The starting design is a nanobody that sits against its target, a bacterial M67 family peptidase, using all three binding loops (CDRs), with CDR3 making most of the contact.

Target sequence: MKNETLTLAAHLIEAMIEHARNELPNECCGVLIGRYGVFERAIPITSIHPSPDSYFMSPEEQIEIFTELGKSGESFLGIYHSHPDGPAFPSGMDLKLAFHPEAVYLIISLKDRNHPEVRAYRIERENLSEILINTTAG

Starting binder sequence: QVQLVESGGGLVQPRGSLRLSCAASGFTEFFLAMSWYRQAPGKEREMVSTIYIGDGRTNYSDSVKGRFTISRDNAKNTVYLHMNSLKPEDTAVYYCNAMVQFYFPWGQGTQVTVSS

A model of the two together, with the target as the first chain:
Amino acid sequence: MKNETLTLAAHLIEAMIEHARNELPNECCGVLIGRYGVFERAIPITSIHPSPDSYFMSPEEQIEIFTELGKSGESFLGIYHSHPDGPAFPSGMDLKLAFHPEAVYLIISLKDRNHPEVRAYRIERENLSEILINTTAG
Amino acid sequence: QVQLVESGGGLVQPRGSLRLSCAASGFTEFFLAMSWYRQAPGKEREMVSTIYIGDGRTNYSDSVKGRFTISRDNAKNTVYLHMNSLKPEDTAVYYCNAMVQFYFPWGQGTQVTVSS
């Protein structure tokens, strides 16, 4: 049985890395949305308690995005956040707070500032499986 | 697991008052906001009021401003909706909702009926 894969346009990965760099030394966070299972947009969200090892999504921005999804017909597909000094791997707290088994959790590591690493996971009841990213031009 | 239990609904006369309660358990230290929503028959669920846990700021839909007040218990696990000057249009099932990291668990709801 082959591991799960997902397809991401390069510009989405680049946008998330840029967001992660701009928030250094703190974690960034955001959501991925799209249609028909296709990832179309990465929406940055302000973290209201800036920290190098945690993030807290702005409640106002969450409400705005939730409302917009109800109007546009787009679907919530995933959550991303960054680890400024840690690996692209979920922490114990990341596993504990992963309430969406159907969503993709992307982690951007800037541990090596010159070589950002992006990895994707499914998380269910603290059970973790990696999703292989297939990057397309775009 | 996050659990939210609403109570305090019932039948009330116009211009009357009710207080709804929402008791929360599970992961409450990670809550960023708690809200009341309502859904009348044949209508979409709509936001009524929100309280933001970090700073205590509140927000209200235009239809309830000046009549309803959201508040939070000092114990931090219970949210109230104080409803005054009730109208037949306020008849709905009222749902409690919490916000964590893009996760929005719901309670089962409590019925409020304002007689016409």
């Amino acid at each position: 049985m082959k591991n799960e894969t997902l397809t991401l346009a390069a510009h989405l990965i680049e946008a998330m890395i840029e967001h992660a760099r701009n928030e250094l030394p703190n974690e960034c966070c955001g959501v991925l949305i799209g249609r028909y299972g296709v990832f179309e947009r990465a929406i940055p969200i302000t973290s209201i308690h800036p920290s190098p090892d945690s993030y807290f999504m702005s409640p106002e921005e969450q409400i705005e995005i939730f409302t917009e999804l109800g109007k546009s017909g787009e679907s919530f597909l995933g959550i991303y956040h960054s680890h400024p000094d840690g690996p692209a791997f979920p922490s114990g707290m990341d596993l504990k707070l992963a309430f969406h088994p159907e969503a993709v959790y992307l982690i951007i590591s800037l541990k090596d500032r010159n070589h950002p690493e992006v990895r994707a996971y499914r998380i269910e009841r603290e059970n973790l499986s990696e999703i292989l990213i297939n990057t397309t031009a775009g | 697991q996050v659990q939210l239990v609403e109570s305090g609904g019932g039948l009330v006369q116009p211009r009357g008052s009710l207080r709804l309660s929402c008791a929360a358990s599970g992961f409450t230290e990670f809550f960023l906001a708690m809200s009341w929503y309502r859904q009348a028959p044949g209508k979409e669920r709509e936001m009524v009021s929100t309280i933001y846990i970090g700073d205590g700021r509140t927000n209200y839909s235009d239809s309830v401003k000046g009549r309803f007040t959201i508040s939070r218990d000092n114990a931090k696990n219970t949210v109230y909706l104080h409803m005054n000057s009730l109208k037949p249009e306020d008849t709905a099932v009222y749902y409690c909702n919490a916000m964590v990291q893009f996760y929005f668990p719901w309670g089962q709801g409590t019925q409020v009926t304002v007689s016409s």

Numbering is sequential along each chain and follows no antibody scheme. The binder covers a helical stretch of the target (Pro59, Glu60, Gln62, Ile63, Phe66) and the target loops around Tyr55 and Phe99. Nothing is measured in a lab: the structures are computed, and each effect is judged from the predicted interface. Each mutant is made from and compared with the baseline, the best design so far, and only gains are carried forward.

## Mutant 1

Binder Leu32, in CDR1, rests on target Phe56 and Pro59. What does Leu32→Phe do?

Result: The mutant is predicted to bind much more weakly. The ring keeps both partners and reaches target Gln62, but CDR3 loses hydrogen bonds to target Gln62 and Tyr55. The added bulk may displace that loop.

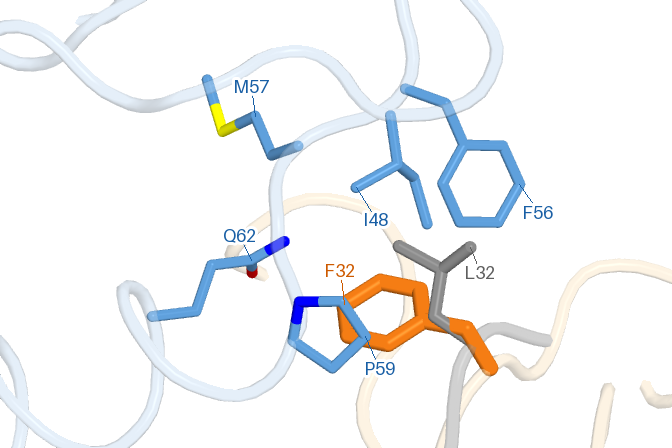
Leu32→Phe, with the old side chain in gray, the new one in orange, and target residues including Phe56, Pro59 and Gln62 in blue. Throughout, dashed lines are the polar contacts of just the one model drawn; only those that persist from model to model count as bonds in the text.

## Mutant 2

Binder Tyr52, in CDR2, lies across target Pro59, Glu60 and Ile63. How does Tyr52→His fare?

Result: It is predicted to impair binding. Histidine touches only Pro59, which binder Leu32 no longer reaches. The smaller, more polar ring probably covers the helix less well.

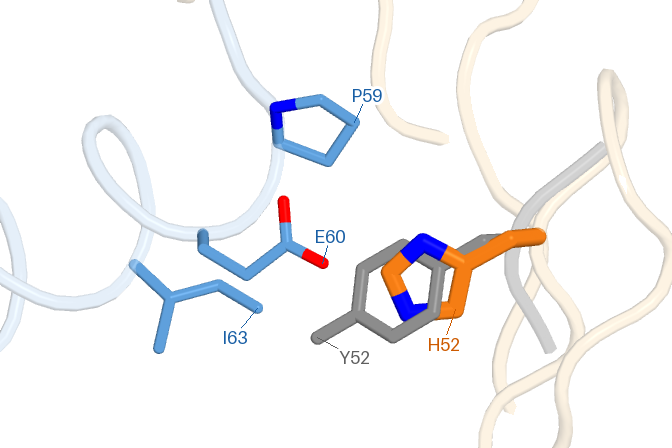
Tyr52→His beside target Pro59, Glu60 and Ile63.

## Mutant 3

What if Tyr52→Arg puts a positive charge on that same patch?

Result: A large loss is predicted. The arginine forms a salt bridge with target Glu60, but binder Arg57 loses its own. The binder seems merely to swap bridges while giving up packing on target Pro59 and Ile63.

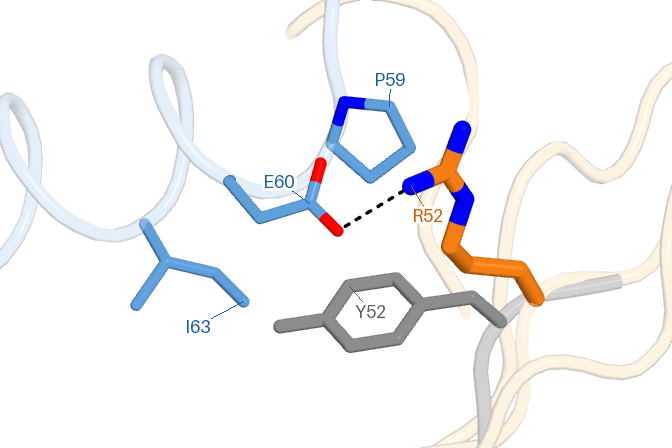
Tyr52→Arg beside target Pro59, Glu60 and Ile63.

## Mutant 4

And what about a negative charge there, Tyr52→Glu?

Result: This change is predicted to impair binding severely. Glutamate finds no lasting partner, and binder Arg57 loses its bridge to target Glu60. Repulsion from Glu60 likely compounds the loss of the ring.

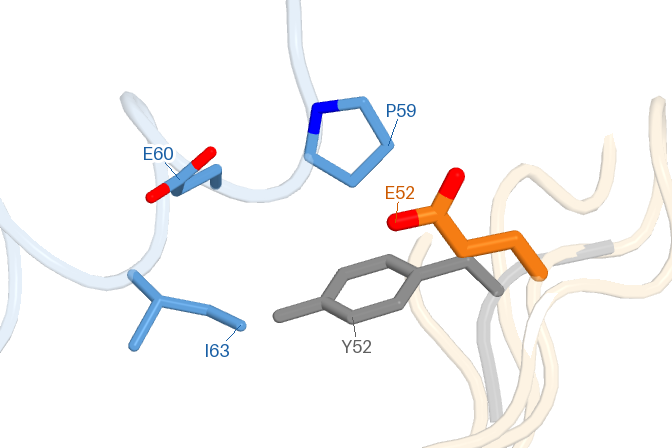
Tyr52→Glu beside target Pro59, Glu60 and Ile63.

## Mutant 5

Binder Phe30, in CDR1, touches target Met93 and Leu97, while binder Tyr52 covers the helix. What follows from Phe30→His/Tyr52→Lys?

Result: The pair is predicted to bind much more weakly. The binder cannot be placed reliably, so its contacts are unknown. Both changes reduce nonpolar surface, and either could be responsible.

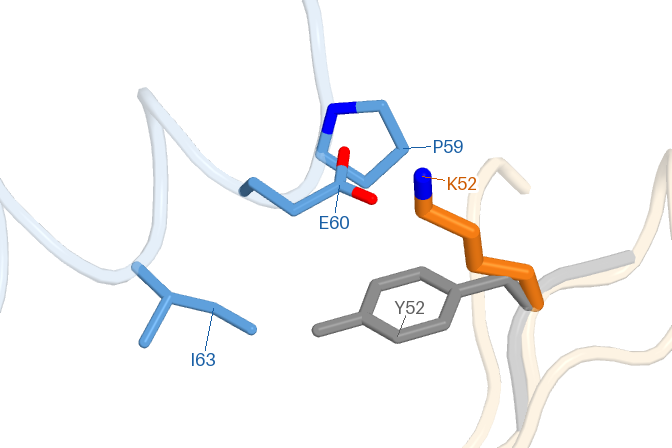
Tyr52→Lys, laid onto the baseline's pose, with target Pro59, Glu60 and Ile63.

## Mutant 6

In CDR3, binder Met99 sits against target Pro59, Gln62 and Ile63, and binder Gln101 hydrogen-bonds to the backbone of target Tyr55 and Met57. What does Met99→Leu/Gln101→Asn do?

Result: It is predicted to bind more tightly and becomes the baseline. Leucine keeps methionine's partners, while asparagine bonds to the backbone of target Leu97 instead. Binder Phe102, Phe104 and Trp106 gain contact with target Leu69, Ile63 and Phe66, respectively. The loop may settle closer to the helix, though neither change can be credited alone.

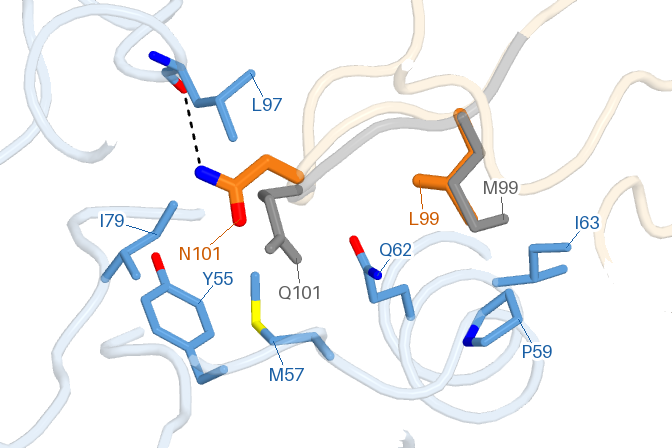
Met99→Leu/Gln101→Asn among target Tyr55, Met57, Pro59, Gln62, Ile63 and Leu97.

## Mutant 7

Further along CDR3, binder Tyr103 meets target Phe99 and His100, and binder Phe104 meets target Gln62, Ile63 and Phe66. How does Tyr103→Val/Phe104→Arg compare?

Result: This is a predicted loss. Valine keeps both partners, arginine keeps only Phe66, and binder Asn101 switches its bonding from target Leu97 to Tyr55 and Met57. A charge may suit this largely nonpolar helix face poorly, but valine could contribute too.

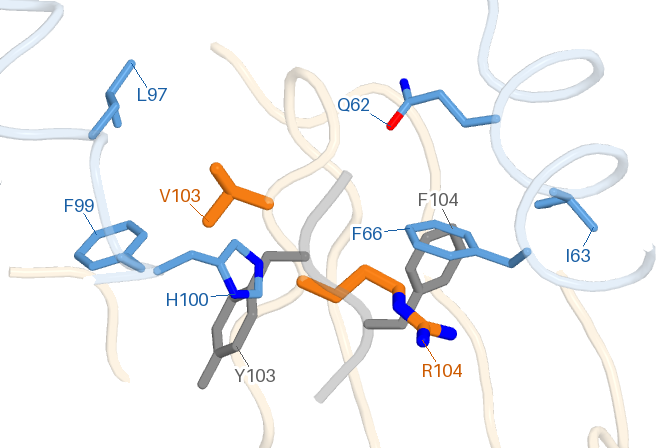
Tyr103→Val/Phe104→Arg with target Gln62, Ile63, Phe66, Phe99 and His100.

## Mutant 8

What happens when Phe104→His alone alters the ring on target Gln62, Ile63 and Phe66?

Result: The mutant is predicted to bind more weakly. Histidine retains only Phe66, which binder Trp106 no longer touches, and binder Asn101 loses its bond to target Leu97. Polarity in a hydrophobic cluster is a plausible cause.

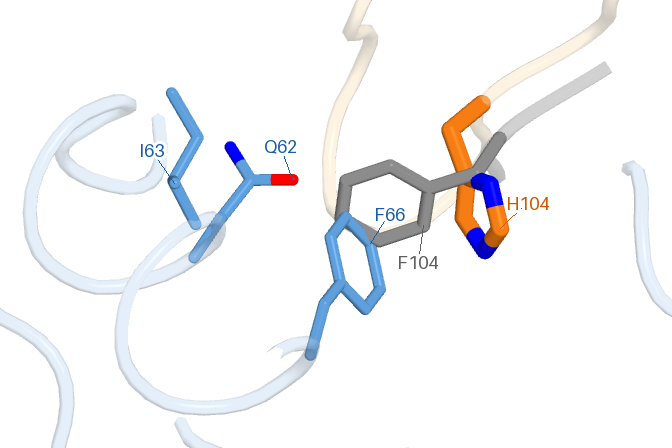
Phe104→His with target Gln62, Ile63 and Phe66.

## Mutant 9

Binder Tyr52 and Phe104 both lie on the helix and share target Ile63. What is the effect of Tyr52→Phe/Phe104→Met?

Result: Predicted binding is about unchanged, and the baseline stays. Phenylalanine holds target Pro59 and Glu60, suggesting that the hydroxyl is dispensable. Methionine touches only target Phe66, like histidine before it, so nonpolar character may matter more than reach, unless the two changes offset each other.

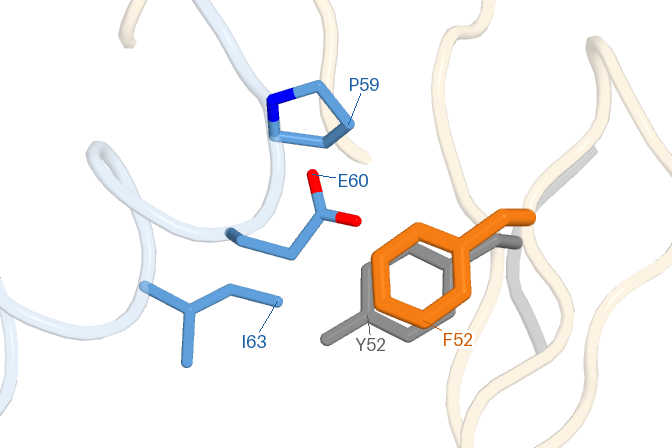
Tyr52→Phe with target Pro59, Glu60 and Ile63.

## Mutant 10

How does a larger ring, Phe104→Trp, fare against target Gln62, Ile63 and Phe66?

Result: It is predicted to impair binding. Tryptophan keeps Gln62 and Phe66 but misses Ile63, and binder Asn101 and Phe102 lose target Leu97 and Leu69, respectively. Its size probably shifts the loop.

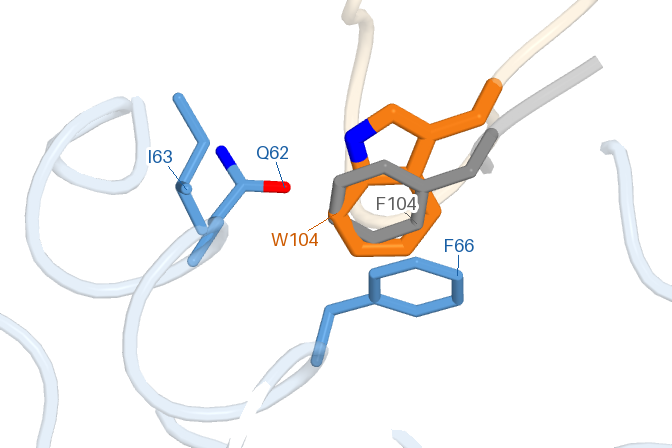
Phe104→Trp with target Gln62, Ile63 and Phe66.

## Mutant 11

Binder Arg57, in CDR2, pairs with target Glu60, and binder Tyr103 leans on target Phe99 and His100. What comes of Arg57→Lys/Tyr103→Ser?

Result: Weaker binding is predicted. Lysine only grazes Glu60, which now lies near the like-charged binder Asp55. Serine keeps just Phe99, and binder Phe102 loses its backbone bond to target His100. Poorer charge pairing and thinner packing may both count.

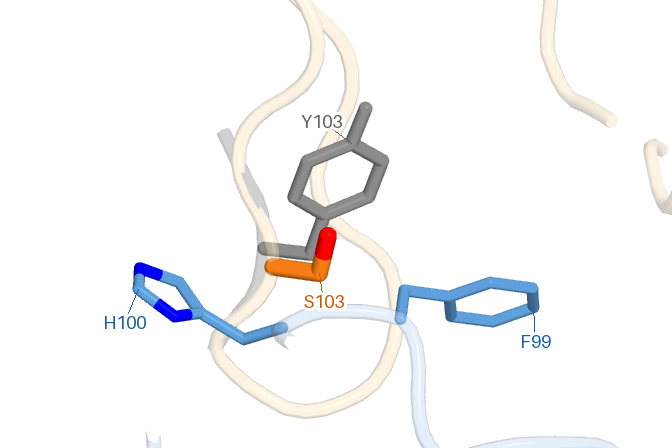
Tyr103→Ser with target Phe99 and His100.

## Mutant 12

Binder Leu99 nestles against target Pro59, Gln62 and Ile63, and binder Asn101 bonds to target Leu97. What does Leu99→Gln/Asn101→Asp do?

Result: The predicted loss is large. New hydrogen bonds do form, from glutamine to target Pro59 and Gln62 and from aspartate to target Tyr55 and His100, but binder Tyr52 and Phe104 both leave target Ile63. The bonds may not repay the cost of stripping water from these polar groups.

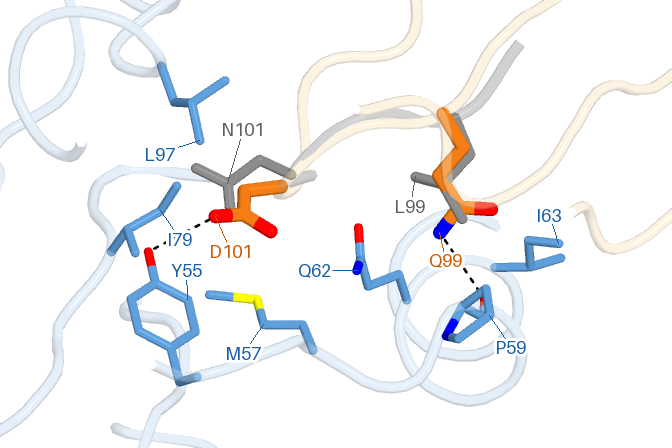
Leu99→Gln/Asn101→Asp among target Tyr55, Pro59, Gln62, Ile63 and Leu97.

## Mutant 13

Binder Phe102 reaches target Val31, Gln62, Ile65, Leu69 and Phe76, and its backbone bonds to target Gln62 and His100. How does Phe102→Gln fare?

Result: It is predicted to improve binding and joins the baseline. Glutamine trades those contacts for target Met57 and Ile79. Binder Tyr37, in the framework, now touches target Phe66 and hydrogen-bonds to target Thr67, while binder Phe30 moves from target Met93 to Phe99. The local contacts do not explain the gain; removing the ring may let the whole binder seat better.

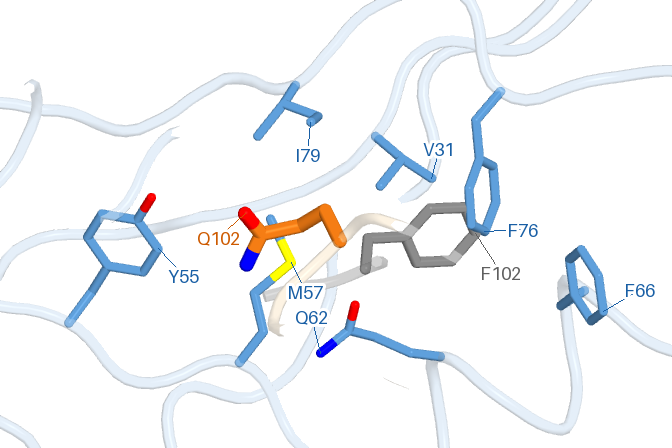
Phe102→Gln among target Val31, Met57, Gln62, Phe76 and Ile79.

## Mutant 14

Binder Val100, in CDR3, touches target Phe99. What if it is lengthened by Val100→Leu?

Result: The mutant is predicted to bind more weakly. Leucine still meets Phe99, but binder Tyr37 loses its bond to target Thr67, and binder Asn97 and Tyr103 leave target Phe66 and Pro101. Despite new contacts in the middle of CDR3, the extra length may tilt the binder unfavorably.

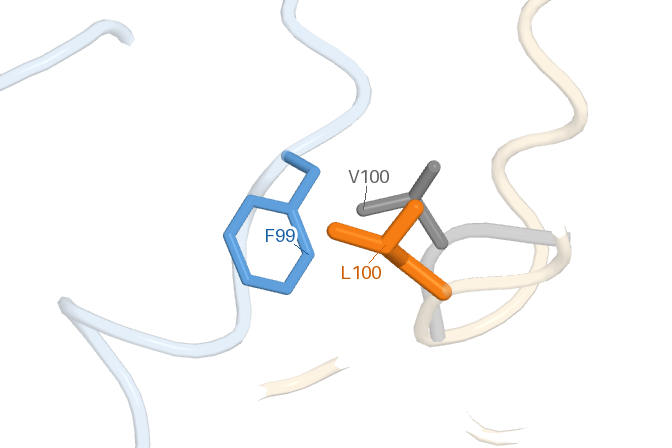
Val100→Leu with target Phe99.

## Mutant 15

Binder Phe27, in CDR1, also lies on target Phe99. What does Phe27→Ala do?

Result: Predicted binding holds about level, and the baseline stays. Alanine scarcely reaches Phe99 and other contacts persist, so this ring appears to contribute little.

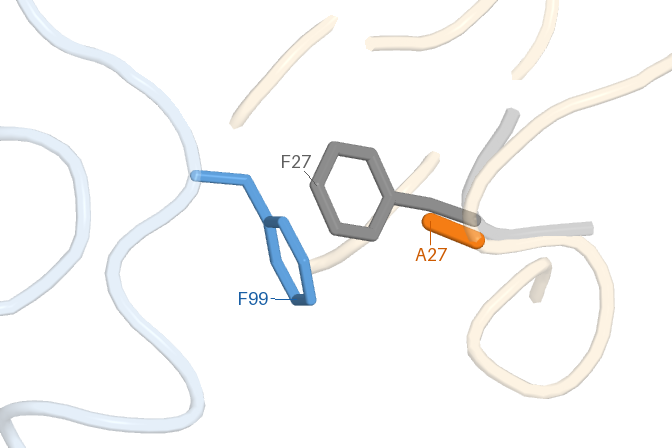
Phe27→Ala with target Phe99.

## Mutant 16

What happens when Leu99→Pro replaces the side chain facing target Pro59, Gln62 and Ile63?

Result: A large loss is predicted, with no dependable arrangement of the complex. Proline restricts the backbone and lacks an amide hydrogen, so it may distort CDR3 as well as remove leucine's packing.

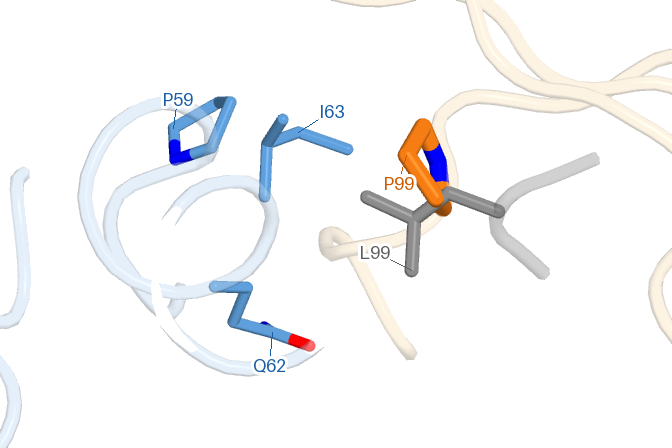
Leu99→Pro with target Pro59, Gln62 and Ile63.

## Mutant 17

Binder Leu99 and Phe104 together cover target Pro59, Gln62, Ile63, Phe66 and Phe76. How does Leu99→Gln/Phe104→Tyr compare?

Result: It is predicted to bind much more weakly, and its placement is too uncertain to read contacts from. Both mutants carrying binder Gln99 fare badly, which casts suspicion on polarity there, though neither isolates it.

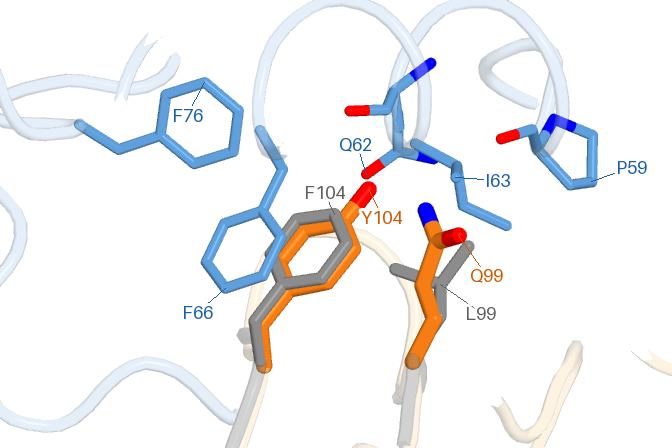
Leu99→Gln/Phe104→Tyr, laid onto the baseline's pose, with target Pro59, Gln62, Ile63, Phe66 and Phe76.

## What does this target want from a binder?

The best design carries Met99→Leu/Gln101→Asn/Phe102→Gln and is predicted to bind much more tightly than the start, with a confidently modelled interface.

Final binder sequence: QVQLVESGGGLVQPRGSLRLSCAASGFTEFFLAMSWYRQAPGKEREMVSTIYIGDGRTNYSDSVKGRFTISRDNAKNTVYLHMNSLKPEDTAVYYCNALVNQYFPWGQGTQVTVSS

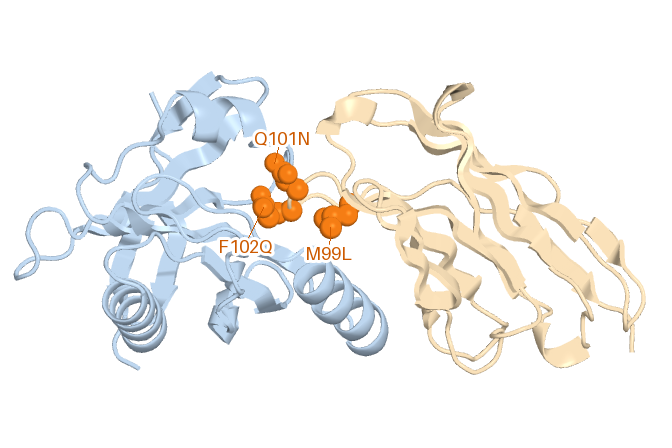
The whole final complex, with the target in pale blue, the binder in pale orange and the side chains that differ from the start as orange spheres.

The predictions favor nonpolar cover for the target helix at Pro59, Ile63 and Phe66. On the binder, that means leucine at 32 and 99, tyrosine or probably phenylalanine at 52, and phenylalanine or possibly methionine at 104, supported by framework Tyr37 and Trp106. Binder Arg57 supplies the salt bridge to target Glu60.

Around target Leu97, Phe99 and His100, the favored binder has Phe30, a compact Val100, a hydrogen-bonding Asn101 and an aromatic Tyr103, while its ring at 27 is optional. At binder position 102, glutamine is preferred to phenylalanine despite the hydrophobic surroundings.

The predictions argue against extra bulk at binder positions 32, 100 and 104, histidine or a charge at 52, histidine and probably a charge at 104, and proline or probably a polar side chain at 99. A new salt bridge or hydrogen bond is not expected to help when it comes at the expense of packing along the helix.